Engineer: A tryptophan near the N-terminus of Brassica profilin stands out at this site, which is mostly helical. The binder is a nanobody, numbered sequentially along its chain.

Profilin: MSWQSYVDDHLMCDVEGNHLTAAAILGQDGSVWAQSAAFPQLKTEEINGITKDFEEPGFLAPTGLFLGGAKYMVIQGEPGAVIRGKKGPGGVTIKKTTQALVIGIYEEPMTGGQCNLVVERLGDYLIESDL

Starting nanobody: QVQLQESGGGLVQAGGSLRLSCAASGIILSTAFVAWYRQTPGKQRERIAIIASEDFIRYVDSVKGRFTISRDDAKNTMYLQMNSLIPEDTAVYYCNLIGLSHGARHDFWGRGTQVTVSS

Analyst: That is profilin's Trp3, and the nanobody meets it with Phe33, Ala52, Ser53 and Phe56. The binder's CDR3 lies against the target helix bearing Tyr125, while its framework Arg47 forms a salt bridge with profilin's Asp130. Every structure and outcome here is computed rather than measured.

Engineer: Does F33G+L100Y raise binding?

Analyst: No, predicted binding falls sharply, and no reliable pose emerges. The binder's Phe33 in CDR1 rests against profilin's Trp3, Tyr6, Tyr125, Leu126, Ser129 and Leu131, and its Leu100 in CDR3 against His10 and Tyr125. Glycine would hollow out that largely hydrophobic patch, though the tyrosine may share the blame.

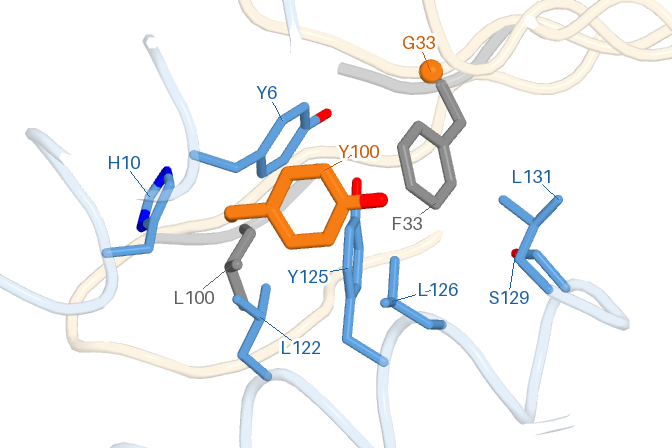
F33G+L100Y is laid onto the earlier pose near profilin's Tyr6, His10 and Tyr125, with old side chains gray, new ones orange and target residues blue. Only one of the repeated predictions is pictured each time, with dashes for its possible hydrogen bonds; the discussion ignores those that don't recur across predictions.

Engineer: Should I50L+G103N go into affinity maturation?

Analyst: No, the pair is predicted to undermine binding severely. The binder's Ile50 in CDR2 only grazes profilin's Ser129, as Gly103 in CDR3 does Arg121. The variant has no dependable pose, and such light contacts don't explain why.

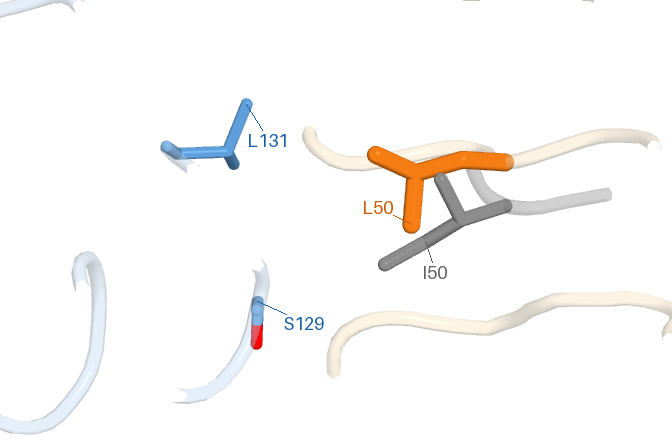
I50L is shown with profilin's Ser129 and Leu131.

Engineer: How does G103E alone affect the bound state?

Analyst: The modelled complex is greatly destabilised. Glutamate might have paired with profilin's nearby Arg121, but the binder no longer settles convincingly. Perhaps the loop needs a backbone shape that glycine adopts most easily.

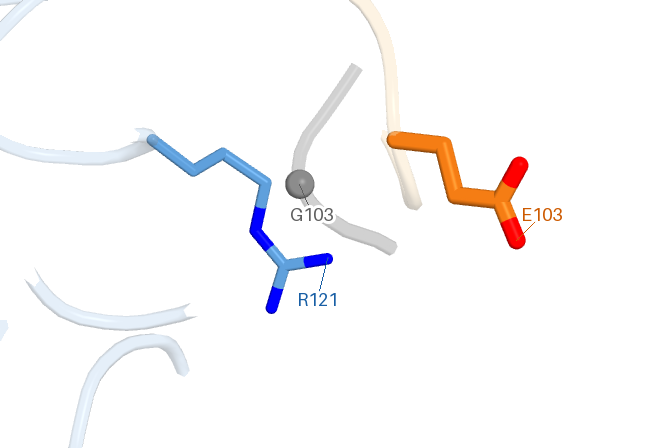
G103E is shown with profilin's Arg121.

Engineer: Does S30Q+G103L improve binding?

Analyst: It doesn't; expected binding drops steeply, with no trustworthy pose. The binder's Ser30 in CDR1 only brushes profilin's Met1. Losing Gly103 is again a suspect, although this step can't separate the mutations.

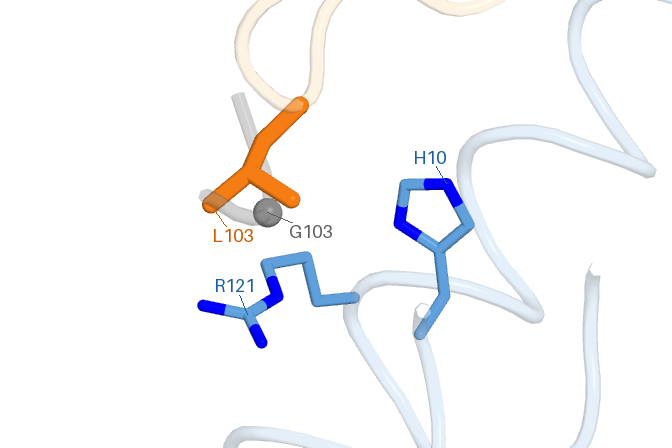
G103L is shown with profilin's His10 and Arg121.

Engineer: Is E54N worth taking forward?

Analyst: No, it is predicted to damage binding badly, leaving the pose uncertain. The binder's Glu54 in CDR2 hydrogen-bonds to profilin's Met1, backbone to backbone. Asparagine could do the same, so that contact doesn't account for the loss.

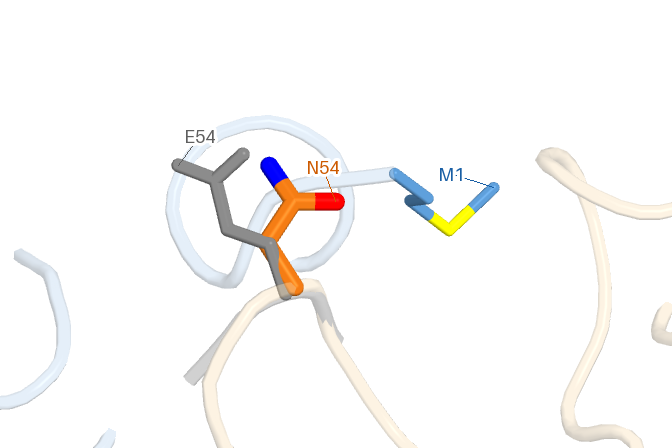
E54N is shown with profilin's Met1.

Engineer: What does I98L do to the complex?

Analyst: It stabilises it in the prediction and becomes the running best. This CDR3 residue keeps its packing and backbone hydrogen bond with profilin's Tyr125, and now also touches Glu128. The binder's Phe33 gains a backbone hydrogen bond to Tyr125, while its Arg105 shifts its packing from Glu128 to Asp124 and bonds to that residue's backbone. Branching farther from the backbone may let leucine sit more comfortably against the helix.

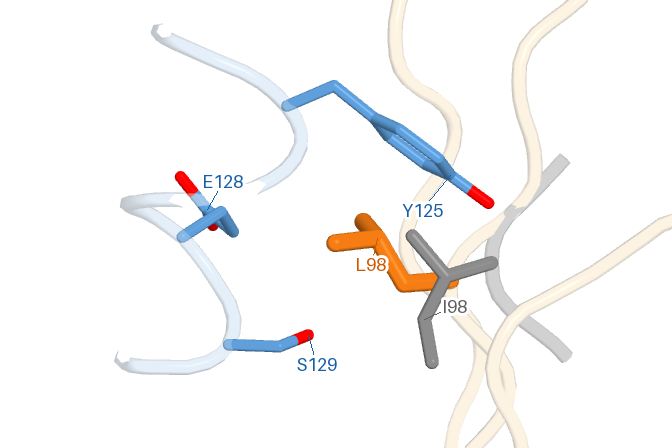
I98L is shown with profilin's Tyr125, Glu128 and Ser129.

Engineer: On that design, does G103P raise binding?

Analyst: No, computed binding is far weaker, and no credible pose replaces the one where glycine skims profilin's Arg121. Proline restricts the backbone, which fits the idea that this loop needs glycine's freedom.

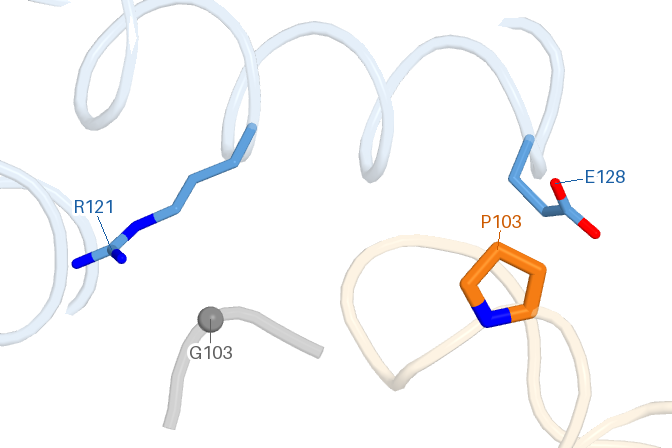
G103P is laid onto the earlier pose beside profilin's Arg121 and Glu128.

Engineer: Should S53F join the running best?

Analyst: No, it is predicted to weaken binding. The binder's Ser53 in CDR2 lies against profilin's Ser2 and Trp3 and hydrogen-bonds to Trp3. Phenylalanine loses that bond and spreads onto Met1 and Tyr6. The binder's backbone bonds from Phe33 to Tyr125 and from Glu54 to Met1 also vanish, suggesting that the ring nudges it out of position.

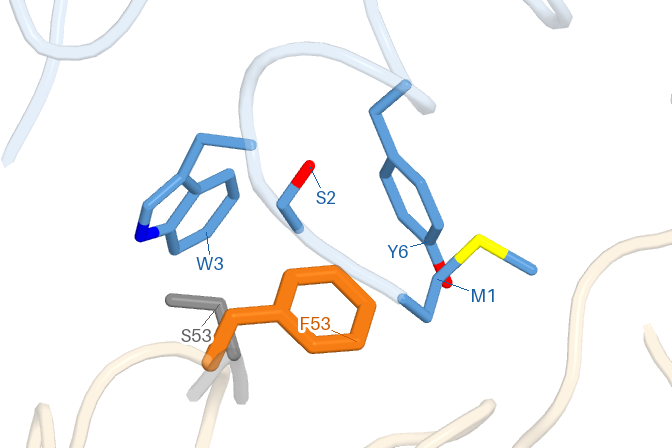
S53F is shown with profilin's Met1, Ser2, Trp3 and Tyr6.

Engineer: How would you characterise L98F?

Analyst: The modelled bound state is essentially unaltered, so leucine stays. Phenylalanine makes the same contacts with profilin's Tyr125 and Glu128. The binder's Asp107 is no longer close to the like-charged Glu128, but that brings no evident benefit.

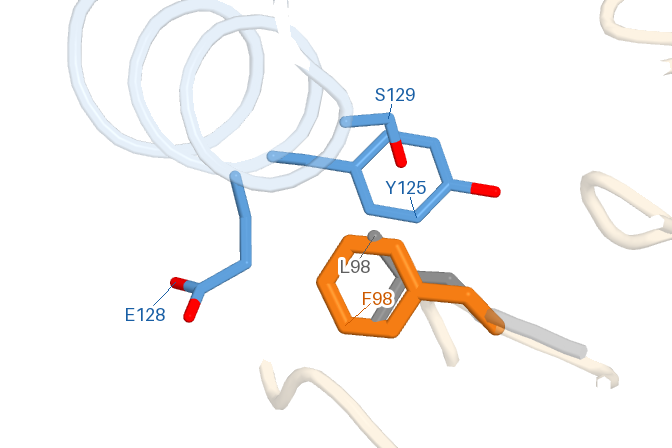
L98F is shown with profilin's Tyr125, Glu128 and Ser129.

Engineer: Does R105W strengthen binding?

Analyst: It doesn't; predicted binding plunges, and the pose becomes unreliable. The binder's Arg105 in CDR3 lies along profilin's Asp124 and Tyr125 and forms a salt bridge with Glu128. A bulky, neutral ring probably suits this acidic stretch poorly.

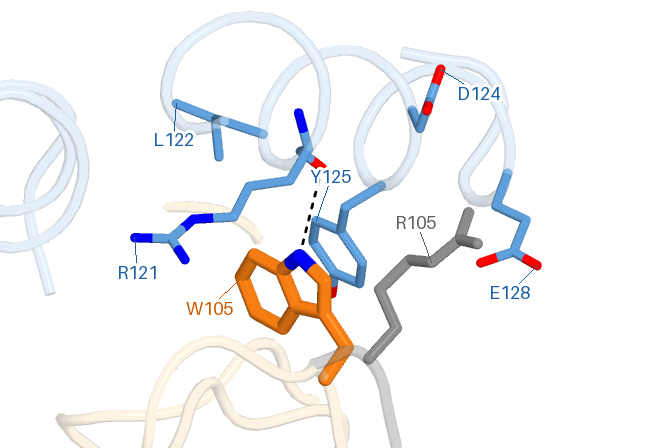
R105W is shown with profilin's Asp124, Tyr125 and Glu128.

Engineer: Does F56T+S101R belong in the maturation round?

Analyst: Yes, the pair is predicted to boost binding and becomes the running best. In CDR2, Phe56 touches profilin's Trp3, Trp33 and Leu131; threonine keeps only Trp3 but adds a hydrogen bond to it. The binder's Arg58 also gains a hydrogen bond to Gln99. Position 101 in CDR3 has no lasting target contact before or after. The new polar bonds may explain the gain, but neither mutation can be credited separately.

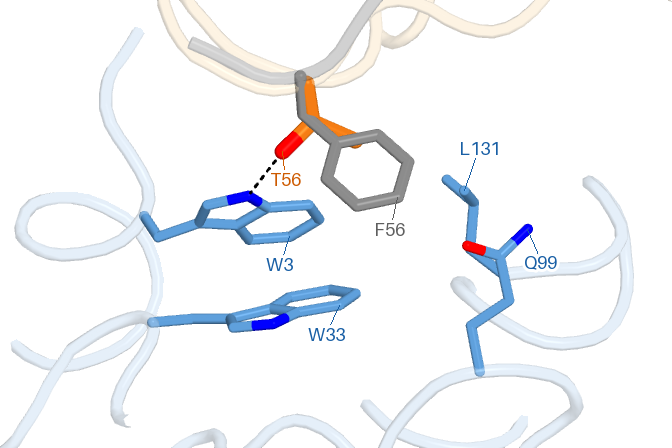
F56T is shown with profilin's Trp3, Trp33, Gln99 and Leu131.

Engineer: What is the impact of S53F+L100F on that complex?

Analyst: It is strongly destabilised in the prediction. Phe100 adds profilin's Arg121 and Leu122 to leucine's contacts, and Phe53 again spreads over the N-terminus. But the binder's Phe33 and Glu54 lose their backbone bonds, and its Arg47 stops packing against Asp130. Touching more of the target apparently doesn't compensate.

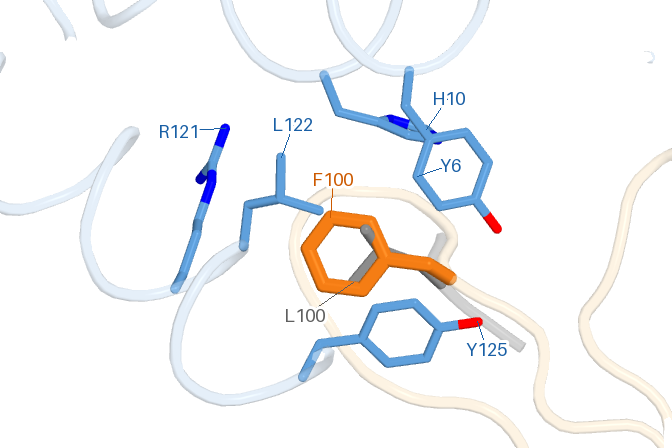
L100F is shown with profilin's His10, Arg121, Leu122 and Tyr125.

Engineer: Does S53F+R58N raise binding?

Analyst: No, it lowers predicted binding. In CDR2, Asn58 exchanges arginine's hydrogen bond to profilin's Gln99 for one to the Asp130 backbone, and Phe53 bonds to Trp3 through its own backbone. Meanwhile the binder loses hydrogen bonds from Ser30 to Met1, Phe33 to Tyr125 and Arg47 to Ser129. S53F was unfavourable alone, so the asparagine's share is unclear.

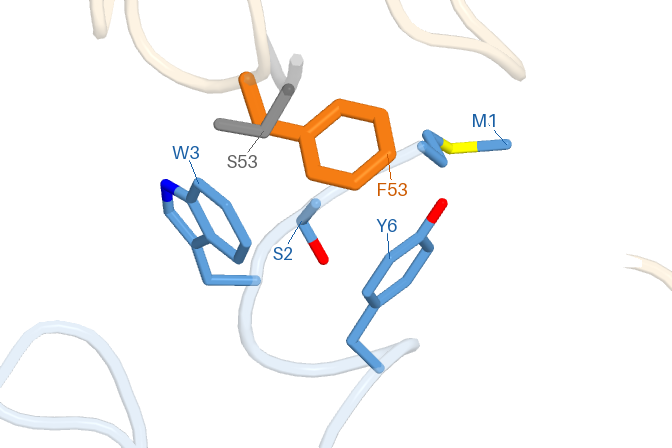
S53F is shown with profilin's Met1, Ser2, Trp3 and Tyr6.

Engineer: Should D107E be carried forward?

Analyst: Yes, it is predicted to improve binding and becomes the running best. This CDR3 residue stays negative and stays near profilin's equally negative Glu128. The contacts don't explain the gain.

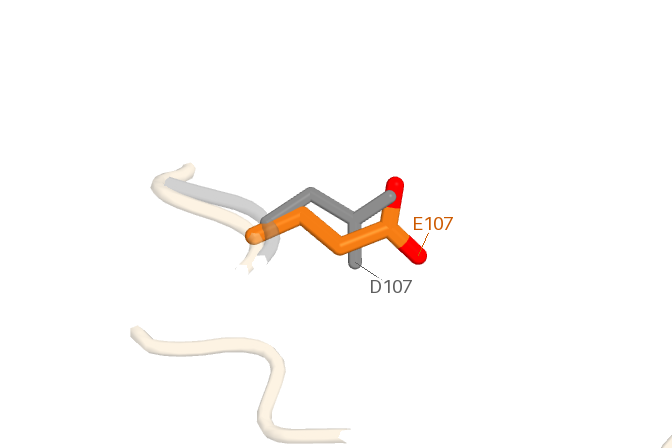
D107E is shown with no target residue close enough to be drawn.

Engineer: How does R105K affect the bound state?

Analyst: Its computed stability is about the same, so arginine stays. Lysine gives up the contacts with profilin's Asp124 but keeps the Tyr125 packing and the Glu128 salt bridge. Set beside the tryptophan result, that suggests a flexible, positive side chain is what counts.

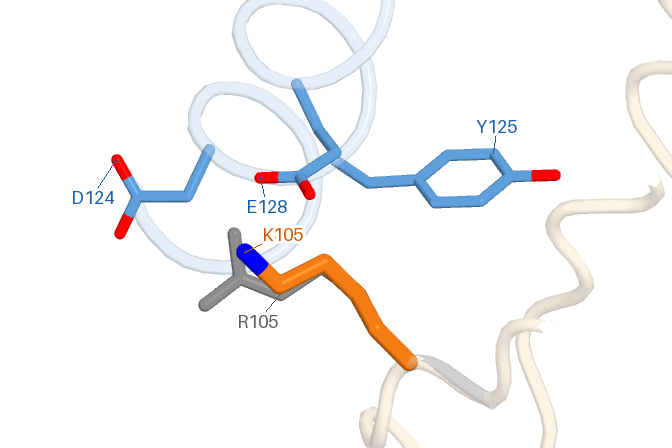
R105K is shown with profilin's Asp124, Tyr125 and Glu128.

Engineer: Does T31D+S53F increase binding?

Analyst: No, expected binding is much weaker. In CDR1, Asp31 keeps threonine's contact with profilin's Met1 and adds a hydrogen bond to its backbone. Yet with Phe53 against the N-terminus, the binder's Phe33 again loses its bond to Tyr125, and its Arg47 loses the Ser129 bond and Asp130 packing. The aspartate's own effect isn't isolated.

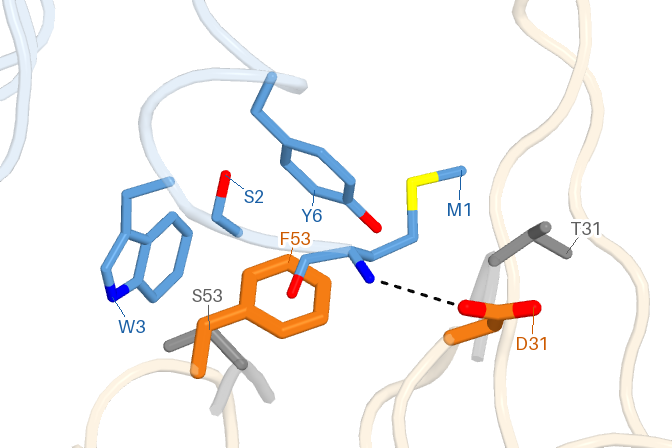
T31D+S53F is shown with profilin's Met1, Ser2, Trp3 and Tyr6.

Engineer: Would you take R58N+G103S into maturation?

Analyst: No, the pair is predicted to undercut binding heavily. The binder's Asn58 loses arginine's bond to profilin's Gln99 and makes only faint contact there and at Leu131. Ser103 does touch and hydrogen-bond to Arg121, so the result fits a need for glycine's flexibility, though either mutation could contribute.

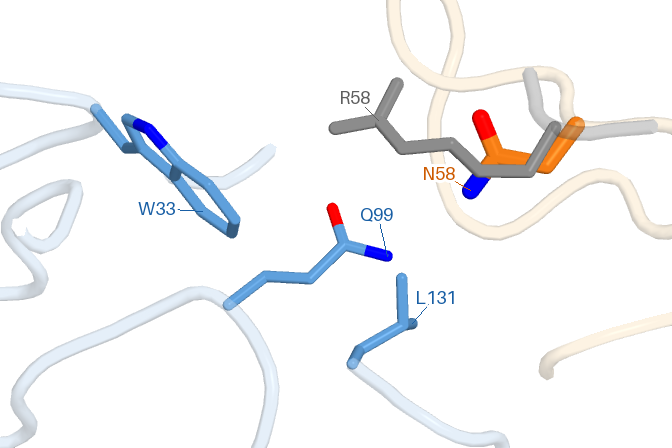
R58N is shown with profilin's Trp33, Gln99 and Leu131.

Engineer: And the effect of S53N on the complex?

Analyst: The modelled bound state is about as stable, and serine stays. Asparagine still lies against profilin's Ser2 and Trp3, though the hydrogen bond to Trp3 goes, as does the binder's Glu54 bond to Met1. Those bonds look dispensable, so phenylalanine's trouble is more likely its bulk.

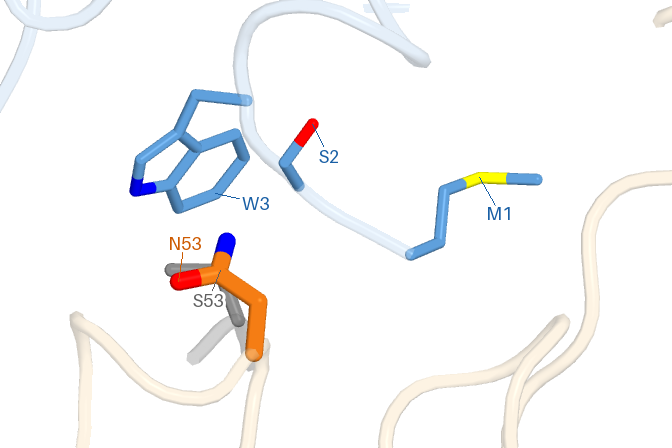
S53N is shown with profilin's Met1, Ser2 and Trp3.

Engineer: Which design comes out best overall?

Analyst: The one carrying F56T+I98L+S101R+D107E. It has a confidently modelled interface and is predicted to bind far better than the start.

Final nanobody: QVQLQESGGGLVQAGGSLRLSCAASGIILSTAFVAWYRQTPGKQRERIAIIASEDTIRYVDSVKGRFTISRDDAKNTMYLQMNSLIPEDTAVYYCNLLGLRHGARHEFWGRGTQVTVSS

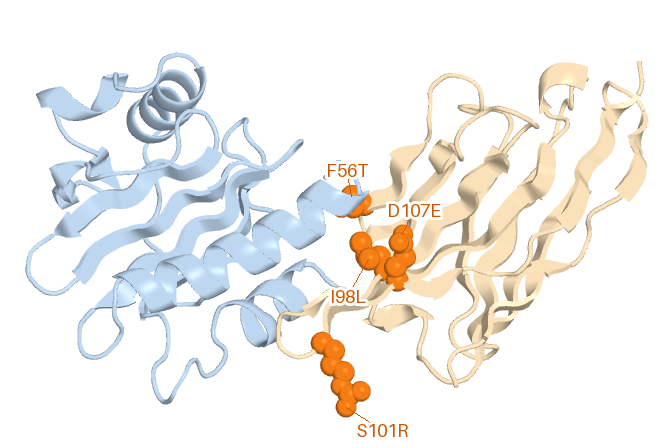
The whole final complex shows profilin in pale blue and the nanobody in pale orange, with side chains that differ from the start as orange spheres.

Engineer: So what does this target want from a binder?

Analyst: The predictions favor a hydrophobic centre with polar edges. The binder's Phe33 spans profilin's Trp3, Tyr6 and Tyr125, supported at Tyr125 by Leu100 and by leucine or phenylalanine at 98. Positive side chains meet the acidic rim: the binder's Arg47 at Asp130, and arginine or lysine at 105 facing Glu128.

Around profilin's Trp3, they favor a small polar residue at binder position 53, and Thr56 in company with Arg101, with Arg58 reaching the target's Gln99. Glu54 and Glu107 are preferred too, for reasons the contacts don't reveal.

They disfavor phenylalanine at 53, tryptophan at 105 and every tested design that replaces Gly103. Above all, they warn against extra contact that comes at the cost of the binder's hold on profilin's Tyr125 and its neighbours.